The target is a Mur ligase family protein from Streptomyces, possibly a single domain of it.

Target sequence: MGSAQLGEFGSREVIADAKAEIVRALPVHGTAVLNGDDPLVAAMANETDAAVITFGFDEECDVRAEQVGVQLDGRPYFFLVHGATRHRIDLRVHGRHNVLNALAAAATAVATRRKVAVVGEMAELGDEADAGTLGWPST

Starting minibinder sequence: DEYDYVALDLDNGRDTSVEIRVEDIPDYRFVRLRFINEDDPDDNVVANVRVYRDGRIRMEQYPEADADEVPDLD

This is the structural model for those sequences.
């Protein structure tokens, strides 16, 4: 059994390399939606010719949160910033990790323009018919 | 005729899986993300997002358990 030091170092490098491989597999018309606060993840933007949208708290992120606070019941609020727009969002869930989830959701929505196939970390495609091959179902 | 491929790297400090559904409505694109807490299945979260043609974004994010009580996006 490897030492905890070796295992942990190898796991981080392996995880980062696996993420980079997924980004490199994107076709040129795809989009990588990346947490821009993580320098390892943001550096993956150089691994693809596809579009990149970053989300996070850093002011350089394409989709970001400003003025994060808590409502009276402890649920977060923040201002969602993208391009020239700035909107207050009041979450109905607790925890700062859900602010990041909200940013990821907004960035994903901005990224999608047509049918979507998700390639990424443990995203179970909600169903193969979530886009199909030909266009959105008329449902 | 080609898909828009999206690679999402969430990295939110939790063991989270994501399911994504997209619907293209005439006035906006609707995207739903389901954040699955792999450590606690009672703590799943849904985010519903609308992106309008003029760039406006509206969204709601709520516990999956409360989905029947959440009003429509406004």
């Amino acid at each position: 059994m490897g030492s905890a030091q070796l295992g942990e170092f190898g796991s981080r490098e392996v995880i980062a390399d696996a993420k980079a491989e997924i980004v490199r597999a994107l076709p040129v018309h795809g989009t990588a939606v990346l947490n821009g606060d993580d320098p390892l993840v943001a550096a993956m933007a150089n691994e693809t010719d596809a579009a990149v949208i970053t989300f996070g708290f850093d002011e350089e992120c394409d989709v970001r949160a400003e003025q994060v606070g808590v409502q009276l019941d402890g649920r977060p609020y923040f201002f969602l910033v993208h391009g020239a727009t700035r909107h207050r969002i009041d979450l109905r869930v607790h925890g700062r990790h859900n602010v990041l989830n909200a940013l990821a959701a907004a960035a994903t929505a901005v990224a999608t323009r047509r049918k979507v196939a998700v390639v990424g970390e443990m995203a179970e495609l909600g169903d193969e018919a979530d886009a199909g091959t030909l266009g959105w179902p008329s449902t | 005729d080609e898909y828009d491929y999206v690679a999402l790297d969430l990295d939110n400090g939790r063991d989270t899986s994501v399911e994504i559904r997209v619907e293209d409505i005439p006035d906006y694109r609707f995207v739903r993300l389901r954040f699955i807490n792999e450590d606690d299945p009672d703590d799943n979260v849904v985010a519903n997002v609308r992106v309008y043609r003029d760039g406006r974004i509206r969204m709601e994010q709520y516990p999956e358990a409360d989905a029947d009580e959440v009003p429509d996006l406004d």

All structures and effects on binding described here are computed predictions rather than measurements.

The first mutant, p.Ala7Thr with p.Asp9Ile and p.Leu10Glu, is predicted to be very harmful. In the binder's first strand, Ala7 and Asp9 pair through their backbones with the target's strand at Thr31 and Val33. The binder shifts and loses this pairing, and the salt bridge to target Lys19 passing from Asp9 to the loop residue Glu10 apparently cannot compensate.

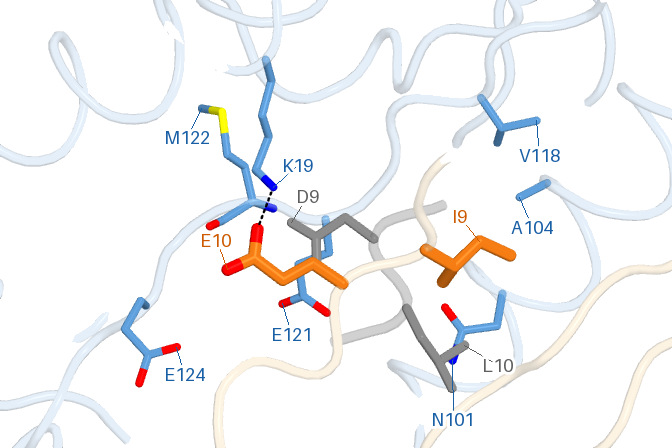
p.Asp9Ile and p.Leu10Glu near target Lys19, Val118 and Met122, with old side chains gray, new ones orange and target residues blue. Throughout, dashed lines are the polar contacts of just the one model drawn; the text follows the consensus of the predictions, so the two can differ.

Combining p.Asp4His and p.Arg29Lys is predicted to be harmful. In the first strand, His4 keeps a hydrogen bond to target Arg113 but loses those to Arg114 and Lys115. In the third, Lys29 trades arginine's contacts with target Thr112 and Arg113 for a bond to the Ala111 backbone. The hold on this target loop probably loosens.

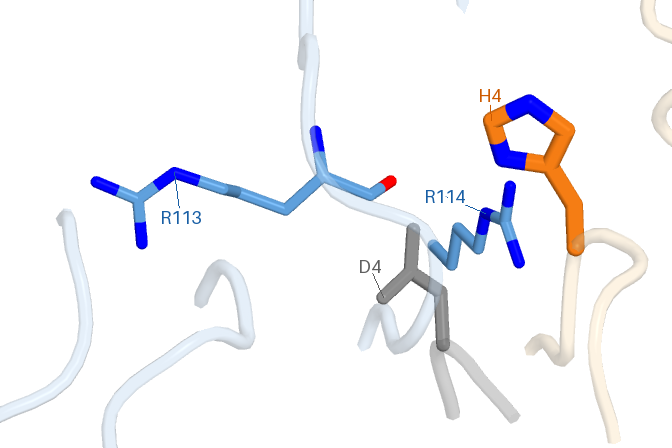
p.Asp4His beside target Arg113 and Arg114.

The mutant carrying p.Ala7Asp, p.Met59Tyr and p.Glu60Ile is also predicted to be harmful. Asp7 leaves target Thr31 and Val33 to pair with Val118. In the fifth strand, Tyr59 retains methionine's packing, but Ile60 cannot form glutamate's salt bridge with target Arg92.

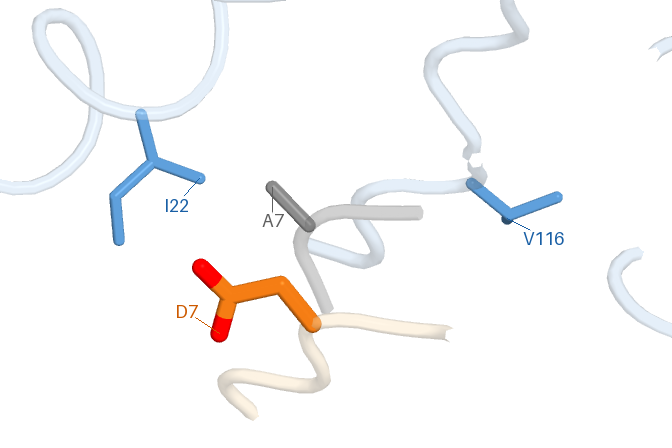
p.Ala7Asp with target Ile22 and Val116.

Together, p.Asp4Met, p.Tyr5Glu and p.Ala7Ser are predicted to be very harmful. Met4 loses aspartate's hydrogen bonds, while positions 5 and 7 abandon target Thr31 and Val33 for the stretch from Arg114 to Val118. Although Glu5 gains a salt bridge to target Lys115, the original strand pairing seems to matter more.

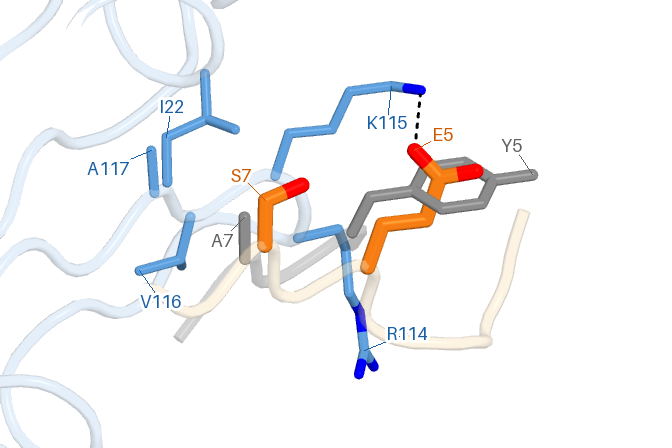
p.Tyr5Glu and p.Ala7Ser near target Ile22, Lys115 and Val116.

The pair p.Leu8Asn and p.Gln61Met is predicted to be harmless, with no clear gain. Position 8 moves from target Val33 to Lys19. In the fifth strand, Met61 gives up glutamine's hydrogen bonds to target Asn98 and Ala102, but keeps the backbone pairing with Arg92 and packs more widely, which may offset the loss.

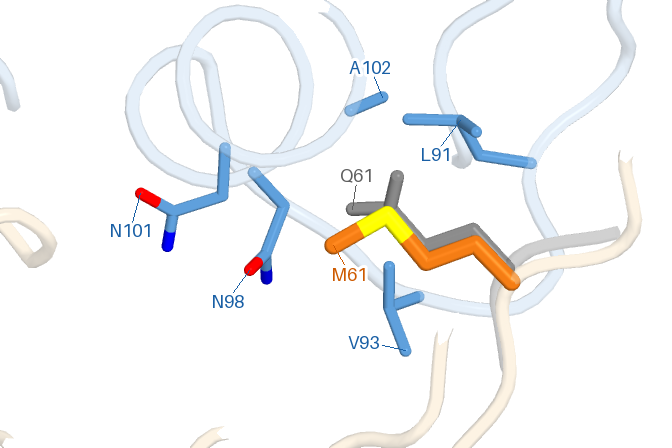
p.Gln61Met among target Leu91, Val93, Asn98, Asn101 and Ala102.

A very harmful effect is predicted for p.Val18Asp with p.Val51Glu and p.Arg56His. Second-strand position 18 loses what little contact it had, and fifth-strand His56 settles against target His87. In the fourth strand, Glu51 replaces a hydrophobic contact with a charge against target Ala109 and Val110, a plausible cost on such a nonpolar surface.

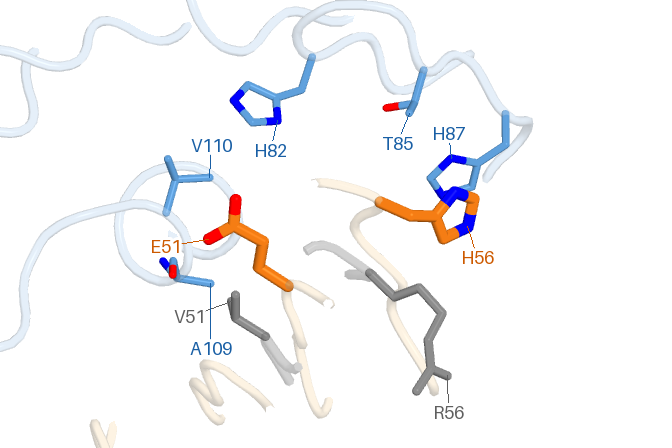
p.Val51Glu and p.Arg56His near target His87, Ala109 and Val110.

The mutant with p.Val18Leu and p.Val45Ser is predicted to be very harmful, and no reliable binding pose emerges. Val18 only grazed the target, whereas fourth-strand Val45 lay against target Val93. Losing that nonpolar contact could matter, but there are no dependable new contacts to explain the result.

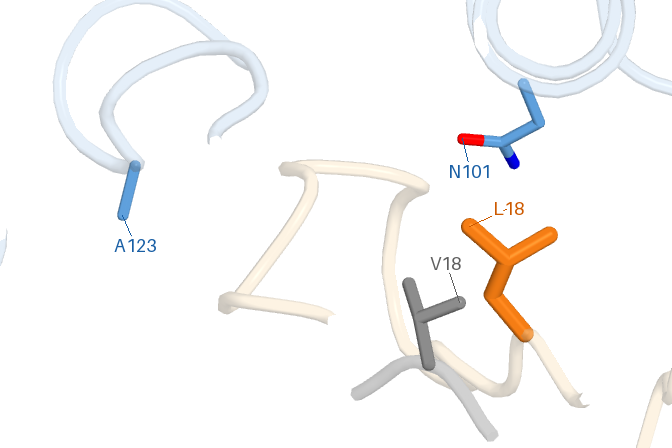
p.Val18Leu with target Asn101 and Ala123.

Introducing p.Val6Met, p.Ala7Thr and p.Met59Trp is likewise predicted to be very harmful. Met6 loses valine's backbone pairing with target Ala117, and Thr7 switches from target Thr31 and Val33 to Val116 and Val118. Trp59 keeps methionine's partners, so the displaced first strand is the more evident suspect.

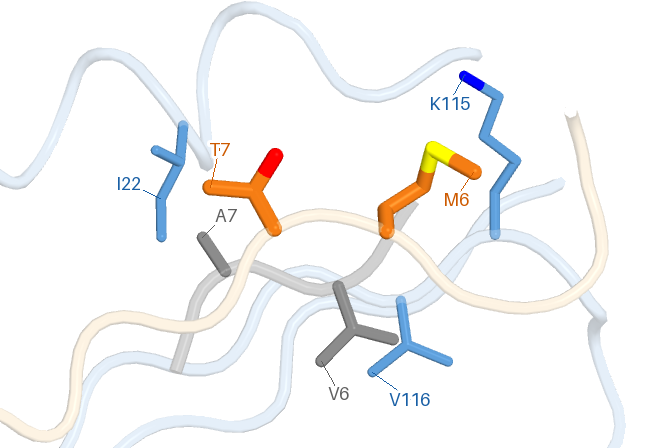
p.Val6Met and p.Ala7Thr near target Ile22, Lys115 and Val116.

The combination of p.Glu19Asp, p.Asp24Leu and p.Arg29Ile is predicted to be very harmful. Second-strand positions 19 and 24 lose touch with target Glu124 and Trp136, respectively. Ile29 rests on target Ala109, its side chain unable to reproduce arginine's hydrogen bonds to the Thr112 and Arg113 backbone.

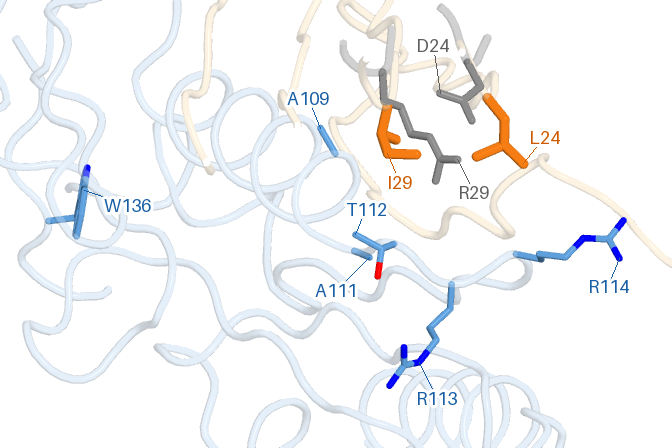
p.Arg29Ile and p.Asp24Leu with target Ala109, Thr112, Arg113 and Trp136.

The mutant bearing p.Asp4Gln, p.Asp9Val and p.Gln61Met is predicted to be helpful and becomes the incumbent. Gln4 hydrogen-bonds to the backbone of target Ala111 and Arg113 and extends the strand pairing to Ala117. Val9 gives up the salt bridge to target Lys19 but nestles among Lys19, Leu34, Val41 and Met44, pairing with Asn35 as well as Val33. This largely nonpolar site plausibly suits valine, a good strand former. Met61 packs as it did earlier, and no mutation can be credited alone.

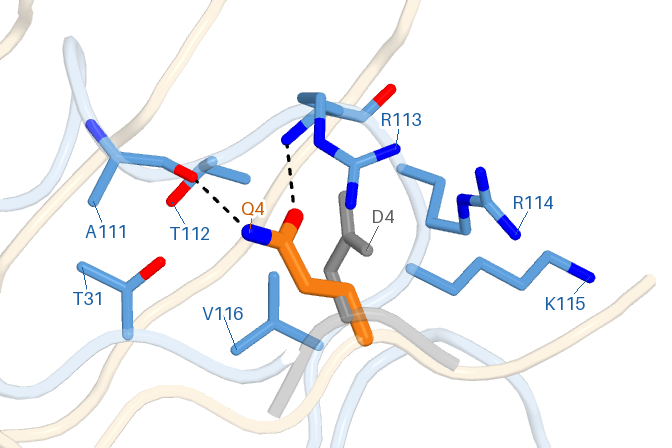
p.Asp4Gln near target Ala111, Thr112, Arg113 and Lys115.

Against this new incumbent, p.Glu2Asp with p.Asn12Leu is predicted to be harmless. Both lie in binder loops. The shorter Asp2 loses a salt bridge to target Arg114, and Leu12 exchanges a hydrogen bond to target Asn101 for packing on Ile15, Ala16, Leu40 and Val41. The incumbent stands.

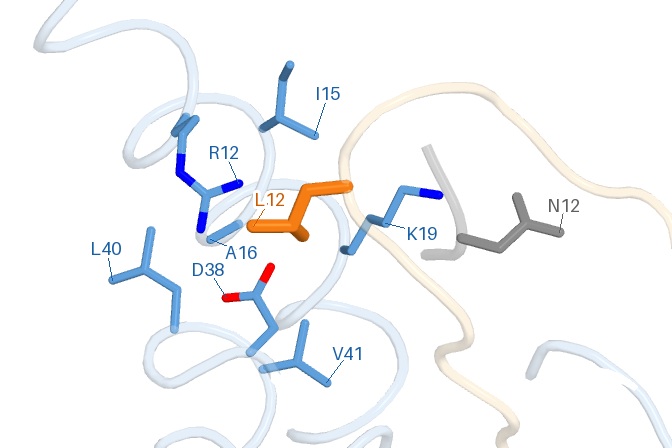
p.Asn12Leu beside target Ile15, Ala16, Leu40 and Val41.

Pairing p.Asn12Leu with p.Ile25Leu is predicted to be harmless too, and neither is retained. Second-strand position 25 has no lasting target contact with either side chain. Leu12 finds the same hydrophobic patch, which seems worth about as much as asparagine's hydrogen bond.

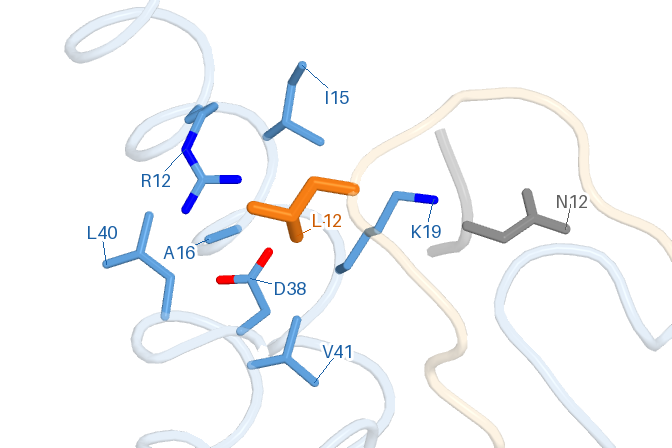
p.Asn12Leu with target Ile15, Lys19, Leu40 and Val41.

For p.Arg21Lys, p.Val22Trp and p.Arg29Ala, the predicted effect is again harmless, leaving the incumbent in place. In the second strand, position 21 stays clear of the target, while Trp22 leaves valine's site at target Thr112 and Val116 for Ser11 and Arg12. Ala29 still touches target Arg113 without hydrogen-bonding, so arginine appears dispensable in this setting.

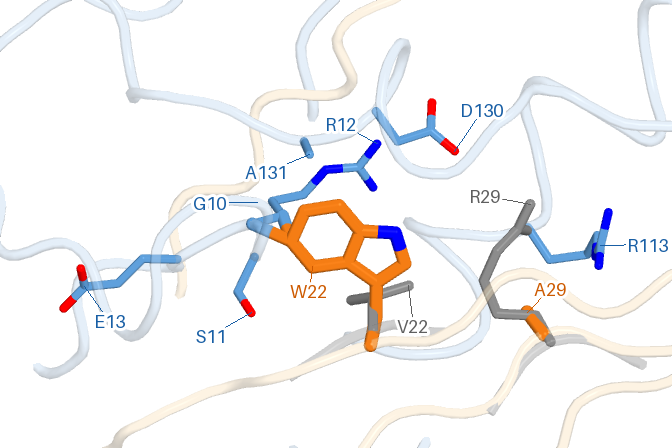
p.Val22Trp and p.Arg29Ala near target Ser11, Arg12 and Arg113.

The mutant combining p.Arg14Tyr and p.Met59Leu is predicted to be helpful and takes over as the incumbent. The loop residue Tyr14 packs against target His97 without arginine's hydrogen bond, and binder Asp43 now bonds to His97 and Asn98. Leu59 keeps target Ala102 and Ala106, leaves Ala105 and reaches Ile89, which Met59 had lost in the previous incumbent. Branched leucine may fit this nonpolar site better, although either mutation could account for the gain.

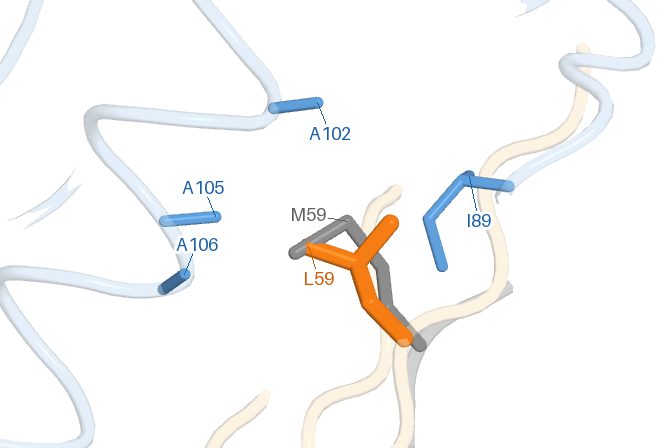
p.Met59Leu among target Ile89, Ala102, Ala105 and Ala106.

Adding p.Glu19Val and p.Asn37Tyr is predicted to be harmful. Val19 gains contact with target Met122, and third-strand Tyr37 hydrogen-bonds to target Asn101, where asparagine only brushed His97. However, the binder shifts, Asn12 loses its own bond to Asn101 and Gln4 loses that to target Ala111, so the new contacts may merely displace better ones.

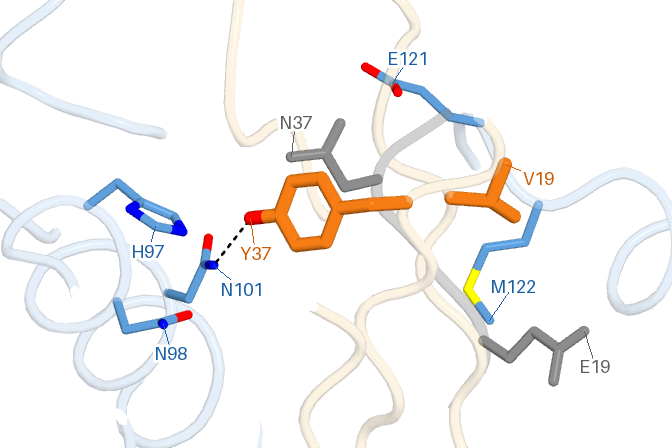
p.Glu19Val and p.Asn37Tyr near target His97, Asn101 and Met122.

The mutant with p.Glu19Met and p.Leu59Lys is predicted to be very harmful. Position 19 makes no stable contact before or after. Lys59 keeps only target Ala102, losing Ile89 and Ala106, and binder Gln4 loses its hydrogen bonds to target Ala111 and Arg113 as the pose moves. A charge in this hydrophobic site is the likelier cause.

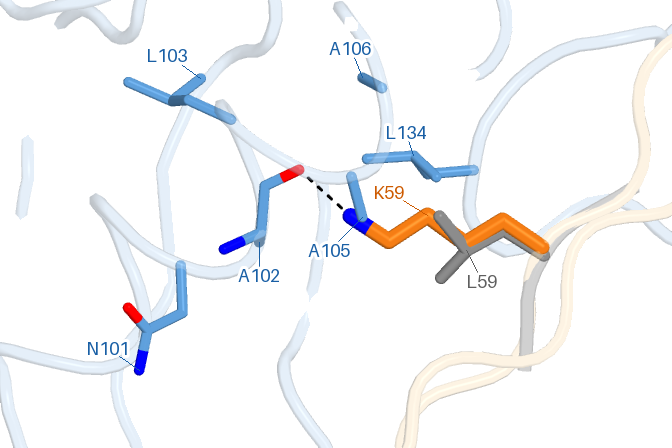
p.Leu59Lys near target Ala102, Ala105 and Ala106.

The best design overall therefore carries p.Asp4Gln, p.Asp9Val, p.Arg14Tyr, p.Met59Leu and p.Gln61Met. It is predicted to bind better than the starting design, with a confidently modelled interface.

Final sequence: DEYQYVALVLDNGYDTSVEIRVEDIPDYRFVRLRFINEDDPDDNVVANVRVYRDGRIRLEMYPEADADEVPDLD

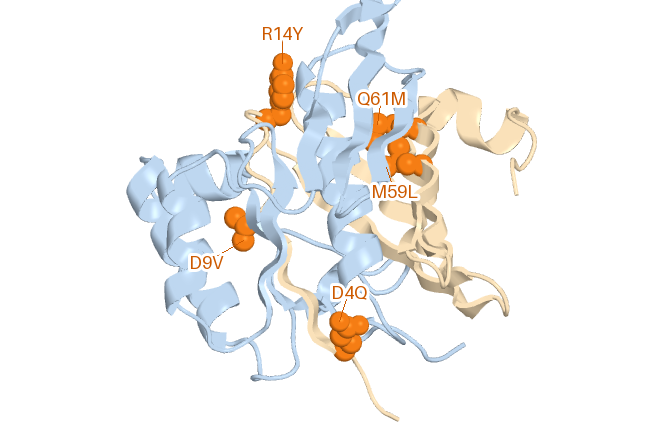
The final complex, with the target pale blue, the binder pale orange and side chains that differ from the start as orange spheres.

The predictions favor a binder whose first strand, positions 4 to 9, pairs with both the target's Thr31 to Asn35 and its Lys115 to Val119. Here they favor polar glutamine at 4, small alanine at 7 and valine at 9. They also favor nonpolar side chains at binder positions 31, 33, 35, 49, 51, 57 and 59 against the target helix from Asn101 to Val110, with leucine at 59. Binder Val45 and Met61 cover target Val93, while Tyr14 and Asp43 engage target His97. Positions 12 and 25 tolerate leucine, and 29 can tolerate alanine.

The predictions disfavor charges at binder positions 51 and 59, and larger or polar residues at 7, which consistently accompany lost strand pairing. Because every mutant combines mutations, these preferences remain inferences about the individual positions.